Binder variants against integration host factor subunit alpha

The target was integration host factor subunit alpha: MPTEIRGPRPTLVTLTKARLVDGLRETTGLPQQDATSLIEGLLESMKEALEAGEMVKISGFGNFVVRTKHARRGRNPHSGEAMTLPGRRVLTFKPSRLLRDSLQKPEPS

The starting binder was: QHIEFPPYGNPKSAKAVPGSSISLEELLLREEERRRLSRRYKERLRRFMRSQEYGSMVTAYFILLMARENQ

A model of the two together, with the target as the first chain:
Amino acid sequence: MPTEIRGPRPTLVTLTKARLVDGLRETTGLPQQDATSLIEGLLESMKEALEAGEMVKISGFGNFVVRTKHARRGRNPHSGEAMTLPGRRVLTFKPSRLLRDSLQKPEPS
Amino acid sequence: QHIEFPPYGNPKSAKAVPGSSISLEELLLREEERRRLSRRYKERLRRFMRSQEYGSMVTAYFILLMARENQ
């Protein structure tokens, strides 16, 4: 759902790069420029590793994995016509048990 | 159990070492070295990045980032 800048002030937590930077600054005391550069560098390094085919492991949360899917035959869901699905690279996140347990606890009482 | 994203990257650009992996902590260490942060900030940064709350925020943001970049 889009969040508008000039509309009613949302109480939703919008996850942005600026929020990551602010959180880092609040905890570490880093200057804004250093915190921003660190966050941007970290995110870019994660992208570079995944583009190179490396798995990115986040202890306690899970792993980011890239897989290559081959071209294959499929069907157009609207027309039903047979079609060739192009090959693709797929980024998958496999959550750890710890993260999955955390996500489930707030909902079940 | 698995979250899949839209297609990502160009297959021709992959020059992967098969089976390799890297941790978020190692990437963070490289960034700390690159920026020459004082040892005081390095300790606080490492502790905070390993906290459940910040770790989850980085993970969630990266998932959103990658999903949007493939639109």

All structures and mutation effects were computed, not measured by experiment.

Trial 1. G55R replaced a binder helix 3 glycine that grazed target F61. The variant was predicted to bind comparably to the starting design, which remained the parent. R55 packed against target I58 and hydrogen-bonded to the backbone of target S59, and the binder's N-terminus gained polar contacts, without evident benefit.

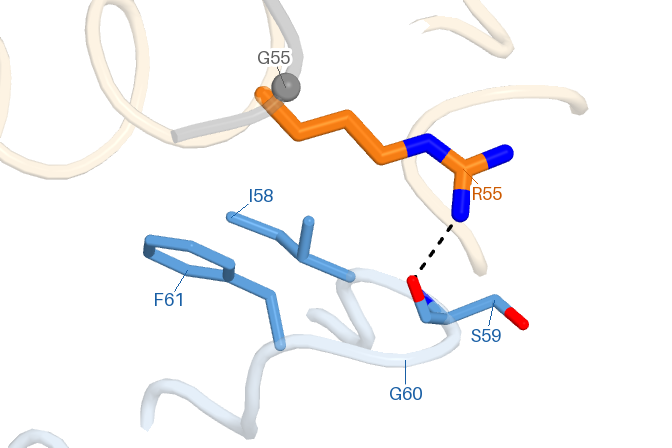
G55R near target I58, S59, G60 and F61, with the old side chain gray, the new one orange and target residues blue. Only one of the repeated predictions is pictured each time, with dashes for its possible hydrogen bonds; only those that persist from model to model count as bonds in the text.

Trial 2. L27G+Y61M altered a helix 1 leucine lying against target S45 and M46, and a helix 3 tyrosine covering target L15, T16, K17, L20 and L43. The predicted verdict was greatly reduced binding. No reliable pose emerged. Both mutations removed bulk that probably supported the interface, but their effects could not be separated.

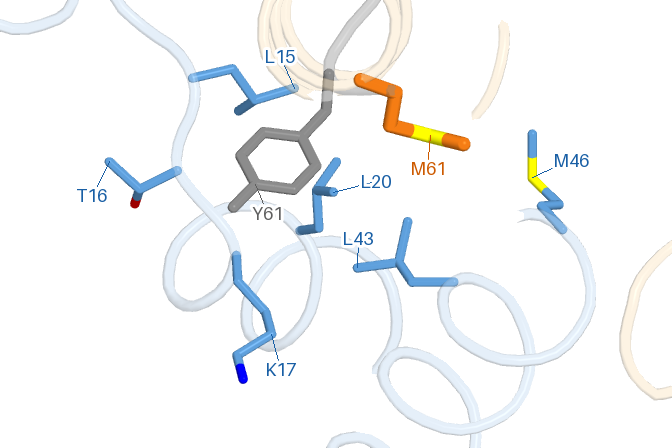
Y61M with target L15, T16, K17, L20, L43 and M46.

Trial 3. Q1Y+F62M changed the terminal glutamine, which grazed target R100, and a helix 3 phenylalanine seated against target M46, K47, L50 and F64. The variant was likely a poorer binder than the parent. Y1 only brushed target T92 and F93. M62 kept target M46 and F64 but lost K47 and L50, suggesting that methionine filled this site less well than a ring.

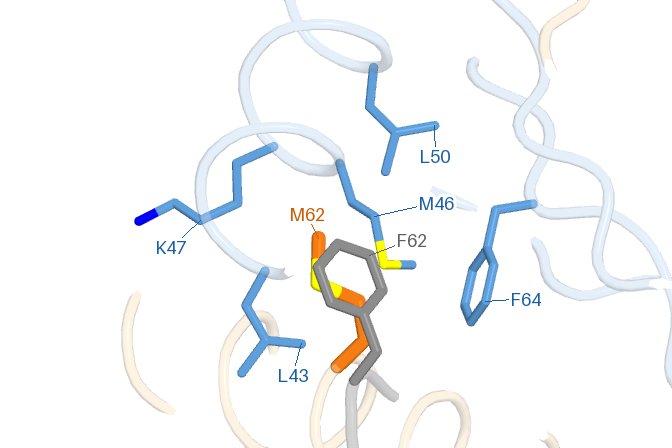
F62M with target L43, M46, K47, L50 and F64.

Trial 4. N10E changed a loop residue with no persistent target contact. Predicted binding stayed put. E10 also made none, which probably explained the tolerance of its charge.

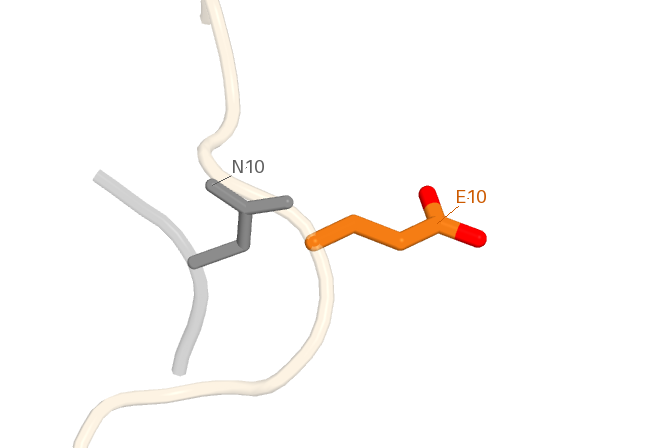
N10E, with no target residue close enough to draw.

Trial 5. L27R+L37V+T59I replaced binder L27, against target S45 and M46; loop residue L37, against target L30; and helix 3 residue T59, against target F64 and F93. The variant was predicted to bind far more weakly than the parent. It could not be placed reliably. A charge beside target M46 or crowding at binder position 59 might have contributed.

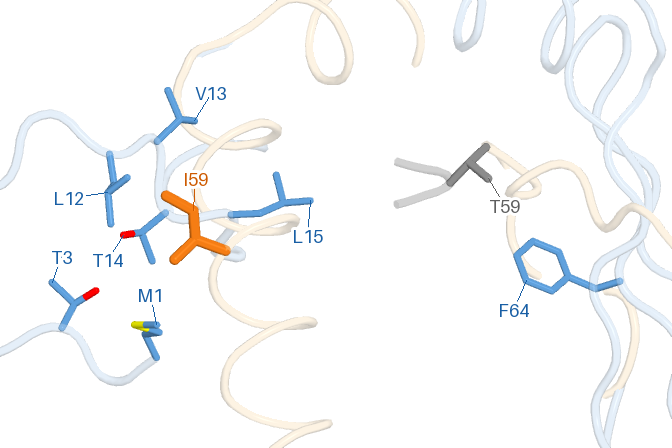
T59I laid onto the parent's pose, near target L12, V13, T14, L15 and F64.

Trial 6. F48L changed a helix 2 phenylalanine resting on target G23, L24 and T27. The computed verdict was improved binding, and the variant became the parent. L48 retained target L24 and T27 while giving up G23. The smaller hydrophobic side chain may have fitted this helical surface more comfortably.

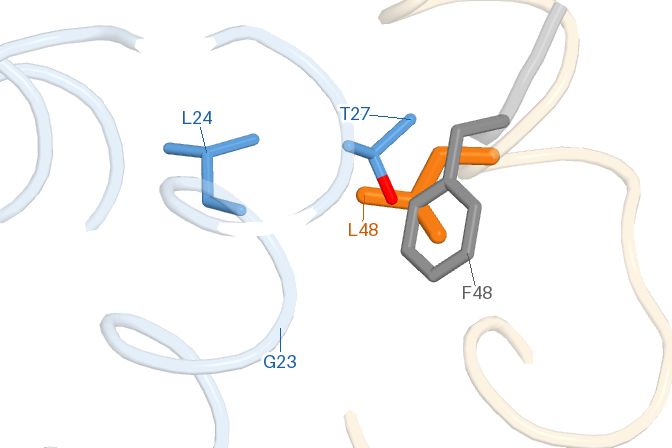
F48L with target G23, L24 and T27.

Trial 7. L27E+L64F+M66F altered binder L27, against target S45 and M46, and two helix 3 residues: L64, against target L15, and M66, against target K47 and L91. The variant was likely a far poorer binder than the parent. No dependable pose was obtained. As in trials 2 and 5, loss of binder L27 was a plausible cause, although the added rings might also have crowded the interface.

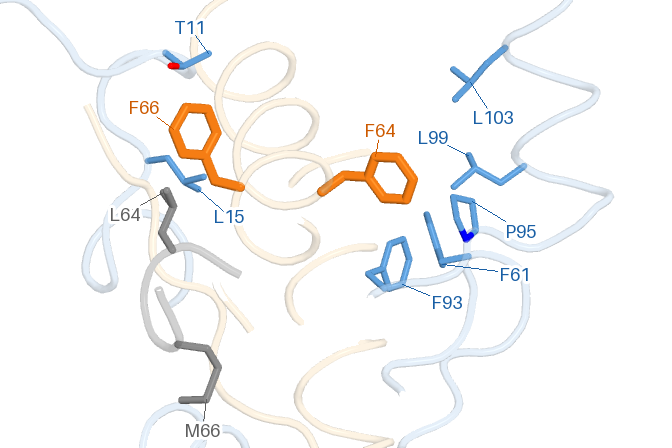
L64F+M66F laid onto the parent's pose, near target L15, F61, F93, P95 and L99.

Trial 8. L37E replaced the loop leucine between helices 1 and 2, which lightly touched target L30 in this parent. Predicted binding fell sharply. E37 still grazed target L30, but the pose shifted. The binder's N-terminal strand gained contacts, while its R44 and L45 lost packing against target T28 and L38, respectively. A carboxylate beside this hydrophobic patch may have unsettled helix 2.

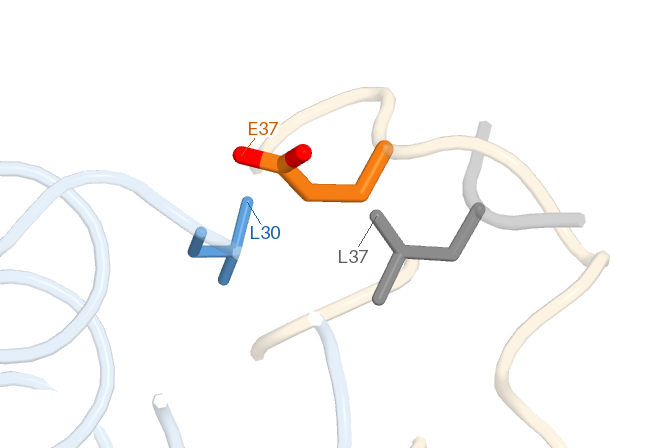
L37E beside target L30, with the parent laid onto the new pose.

Trial 9. E4D+K12E+Y54F changed a strand 1 glutamate skimming target V90, L91 and T92, a loop lysine without lasting contacts, and a helix 3 tyrosine that lay against target L20 and G23 and hydrogen-bonded to the L20 backbone. Modelled binding was comparable to the parent's. D4 hydrogen-bonded to target T92, E12 remained free, and F54 packed against target I39. The tyrosine hydroxyl was either dispensable or compensated for by new contacts.

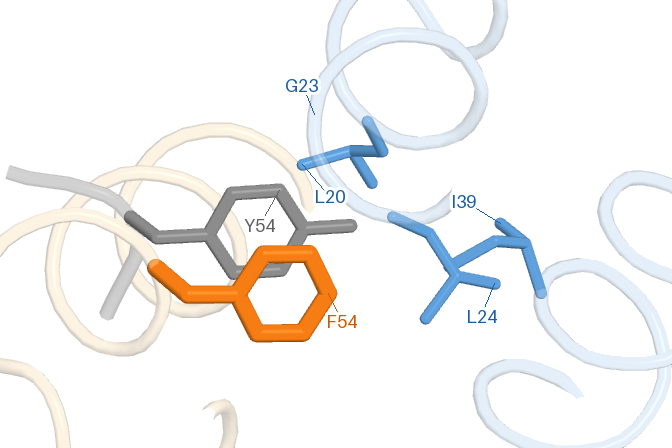
Y54F with target L20, G23, L24 and I39.

Trial 10. Q1Y alone replaced the terminal glutamine, here brushing target F93 and P95. The predicted verdict was essentially unchanged binding. Y1 packed against target P95 and R100 to no clear advantage. This pointed to F62M as the liability in trial 3, although the parents differed.

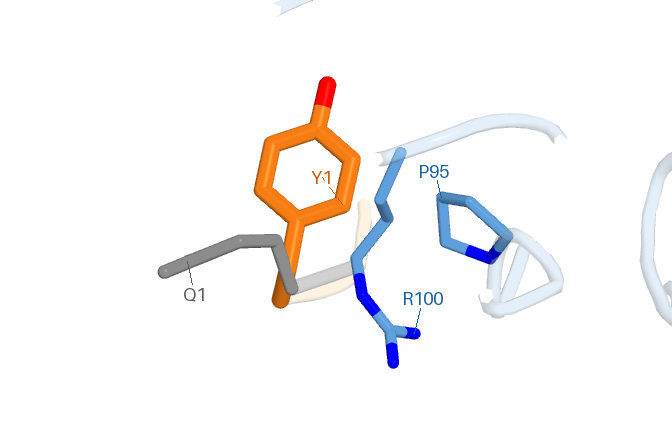
Q1Y with target P95 and R100.

Trial 11. T59G+A60I altered adjacent helix 3 residues, a threonine against target F64 and F93 and an alanine grazing target L15. The variant was likely a better binder than the parent and replaced it. G59 lightly touched target I58, F61 and F64, while I60 packed against target L15 and F61. Binder Q52 gained a hydrogen bond to target S59. Removing the branched threonine may have let the helix settle against the aromatic patch, but neither mutation was tested alone.

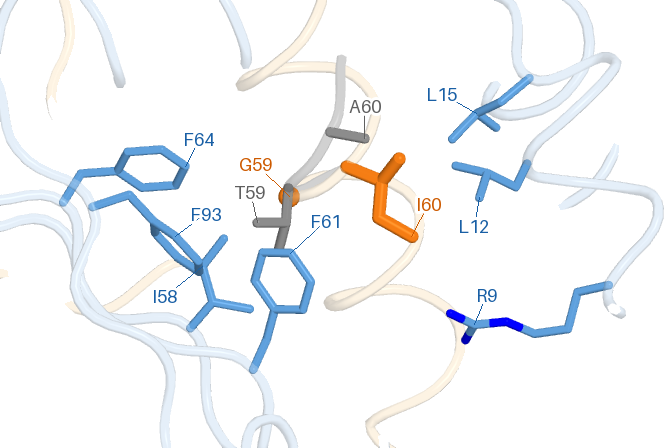
T59G+A60I with target L15, I58, F61, F64 and F93.

Trial 12. Y8R+E32I+F62M changed a loop tyrosine that touched target E51 and shared a backbone hydrogen bond with target R89, a helix 1 glutamate grazing target L38, and the phenylalanine against target M46, K47, L50 and F64. The variant was predicted to bind more weakly than the parent. R8 and I32 held no stable contacts, M62 lost target L50, and binder R44 and Q52 lost hydrogen bonds. The parallel with trial 3 implicated F62M without isolating it.

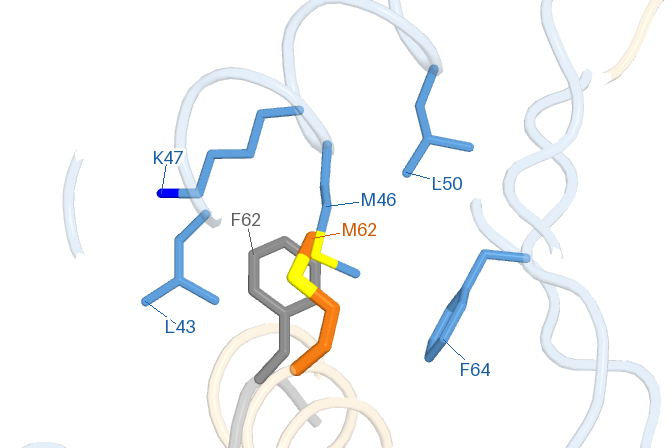
F62M among target L43, M46, K47, L50 and F64.

Trial 13. A16V enlarged a loop alanine lying against target G53. The computed verdict was little change in binding. V16 made no lasting contact, suggesting that the alanine's had contributed little.

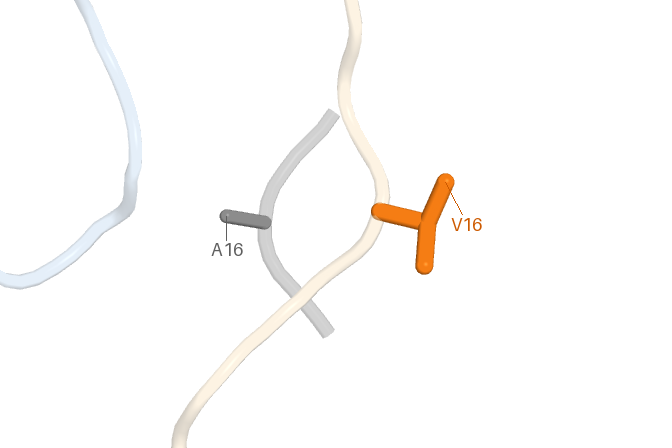
A16V, with the parent laid onto the new pose and no target residue near enough to draw.

Trial 14. S20K replaced a loop serine whose backbone hydrogen-bonded to that of target M55. The variant was likely on par with the parent. K20 kept this bond and added packing against target E54. The position probably contributed mainly through its backbone.

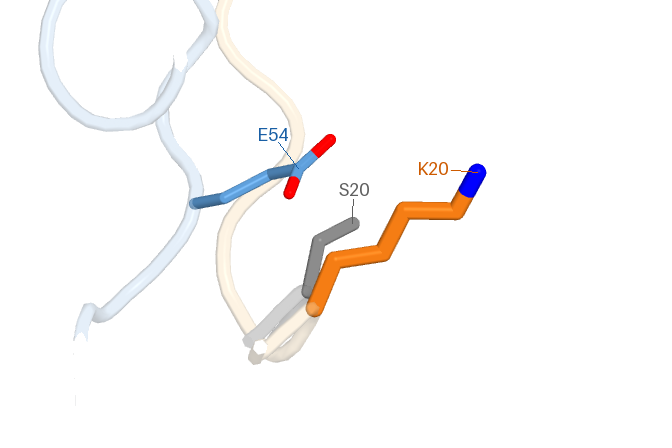
S20K beside target E54.

Trial 15. Y8N+E32A+I60A changed the tyrosine contacting target E51 and R89, the glutamate grazing target L38, and the isoleucine against target L15 and F61. Predicted binding went up, and the variant became the parent. N8 only brushed target R89, A32 target L38, and the restored A60 target L15 and F61. Binder M57 and V58, however, gained packing against target R19 and L20, respectively. Helix 3 may have seated better, although no single mutation could be credited.

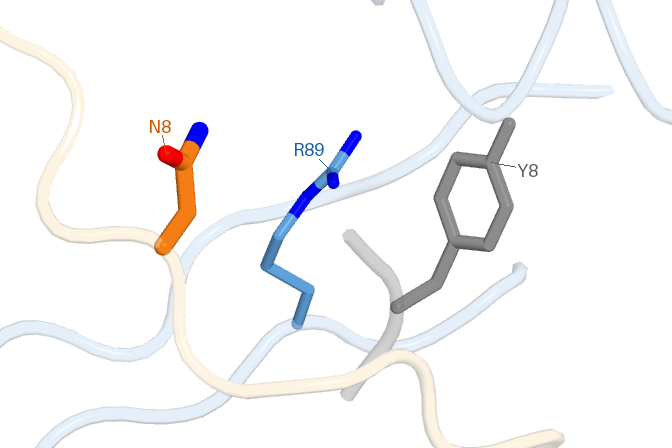
Y8N beside target R89, with the earlier binder laid onto the new pose.

Trial 16. R34T shortened a helix 1 arginine that just reached target S45. The variant was predicted to bind comparably to the parent. T34 had no persistent contact, consistent with a peripheral role.

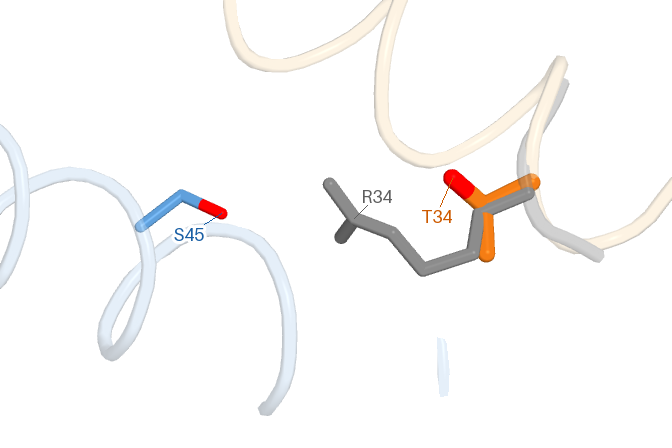
R34T near target S45.

Trial 17. I3F+R44K altered a strand 1 isoleucine and a helix 2 arginine, which packed against target L91 and T28, respectively, and hydrogen-bonded to their backbones. The predicted verdict was roughly unchanged binding, and the parent was retained. F3 and K44 preserved these interactions, probably because each kept its predecessor's hydrophobic or basic character.

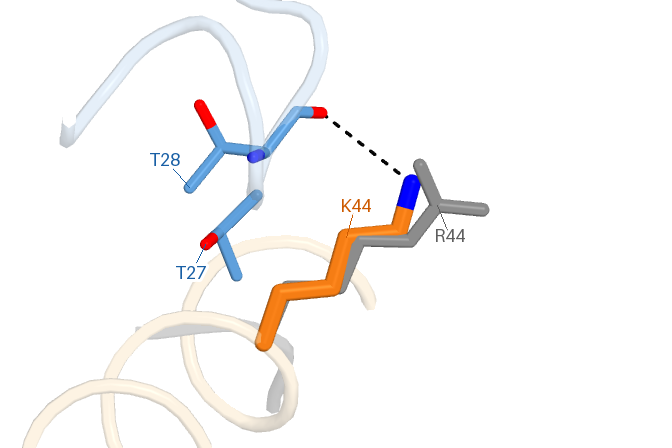
R44K with target T27 and T28.

The best design came from trial 15, carried Y8N+E32A+F48L+T59G, and was predicted to bind far better than the start, with a confidently modelled interface: QHIEFPPNGNPKSAKAVPGSSISLEELLLREAERRRLSRRYKERLRRLMRSQEYGSMVGAYFILLMARENQ

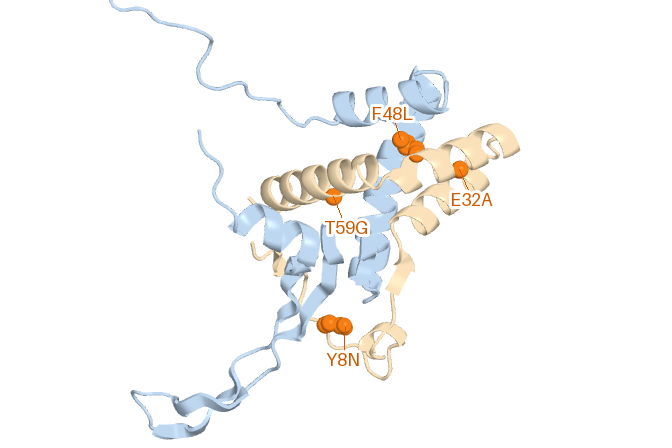
The final complex, with the target pale blue, the binder pale orange and side chains differing from the start as orange spheres.

Overall, the predictions favored hydrophobic coverage of the target's helices. Binder L24, L27 and L28 covered the region of target L38, L42 and M46, binder Y61 lay against target L15, L20 and L43, and binder F62 reached target M46, L50 and F64. An aromatic ring appeared preferable to methionine at binder position 62, whereas leucine was preferred to phenylalanine at 48. The best design had small residues at 59 and 60, although these were only varied alongside other mutations.

Around this core, the favored model paired the backbones of binder I3 and F5 with target L91 and R89, and those of binder S20, I22 and L24 with target M55 and K57. Acidic binder residues E4 and E69 formed salt bridges with target R88 and K47. The predictions disfavored glutamate at binder position 37 and every combination that replaced binder L27, while extra contacts from binder positions 1, 20 and 55 brought no clear gain.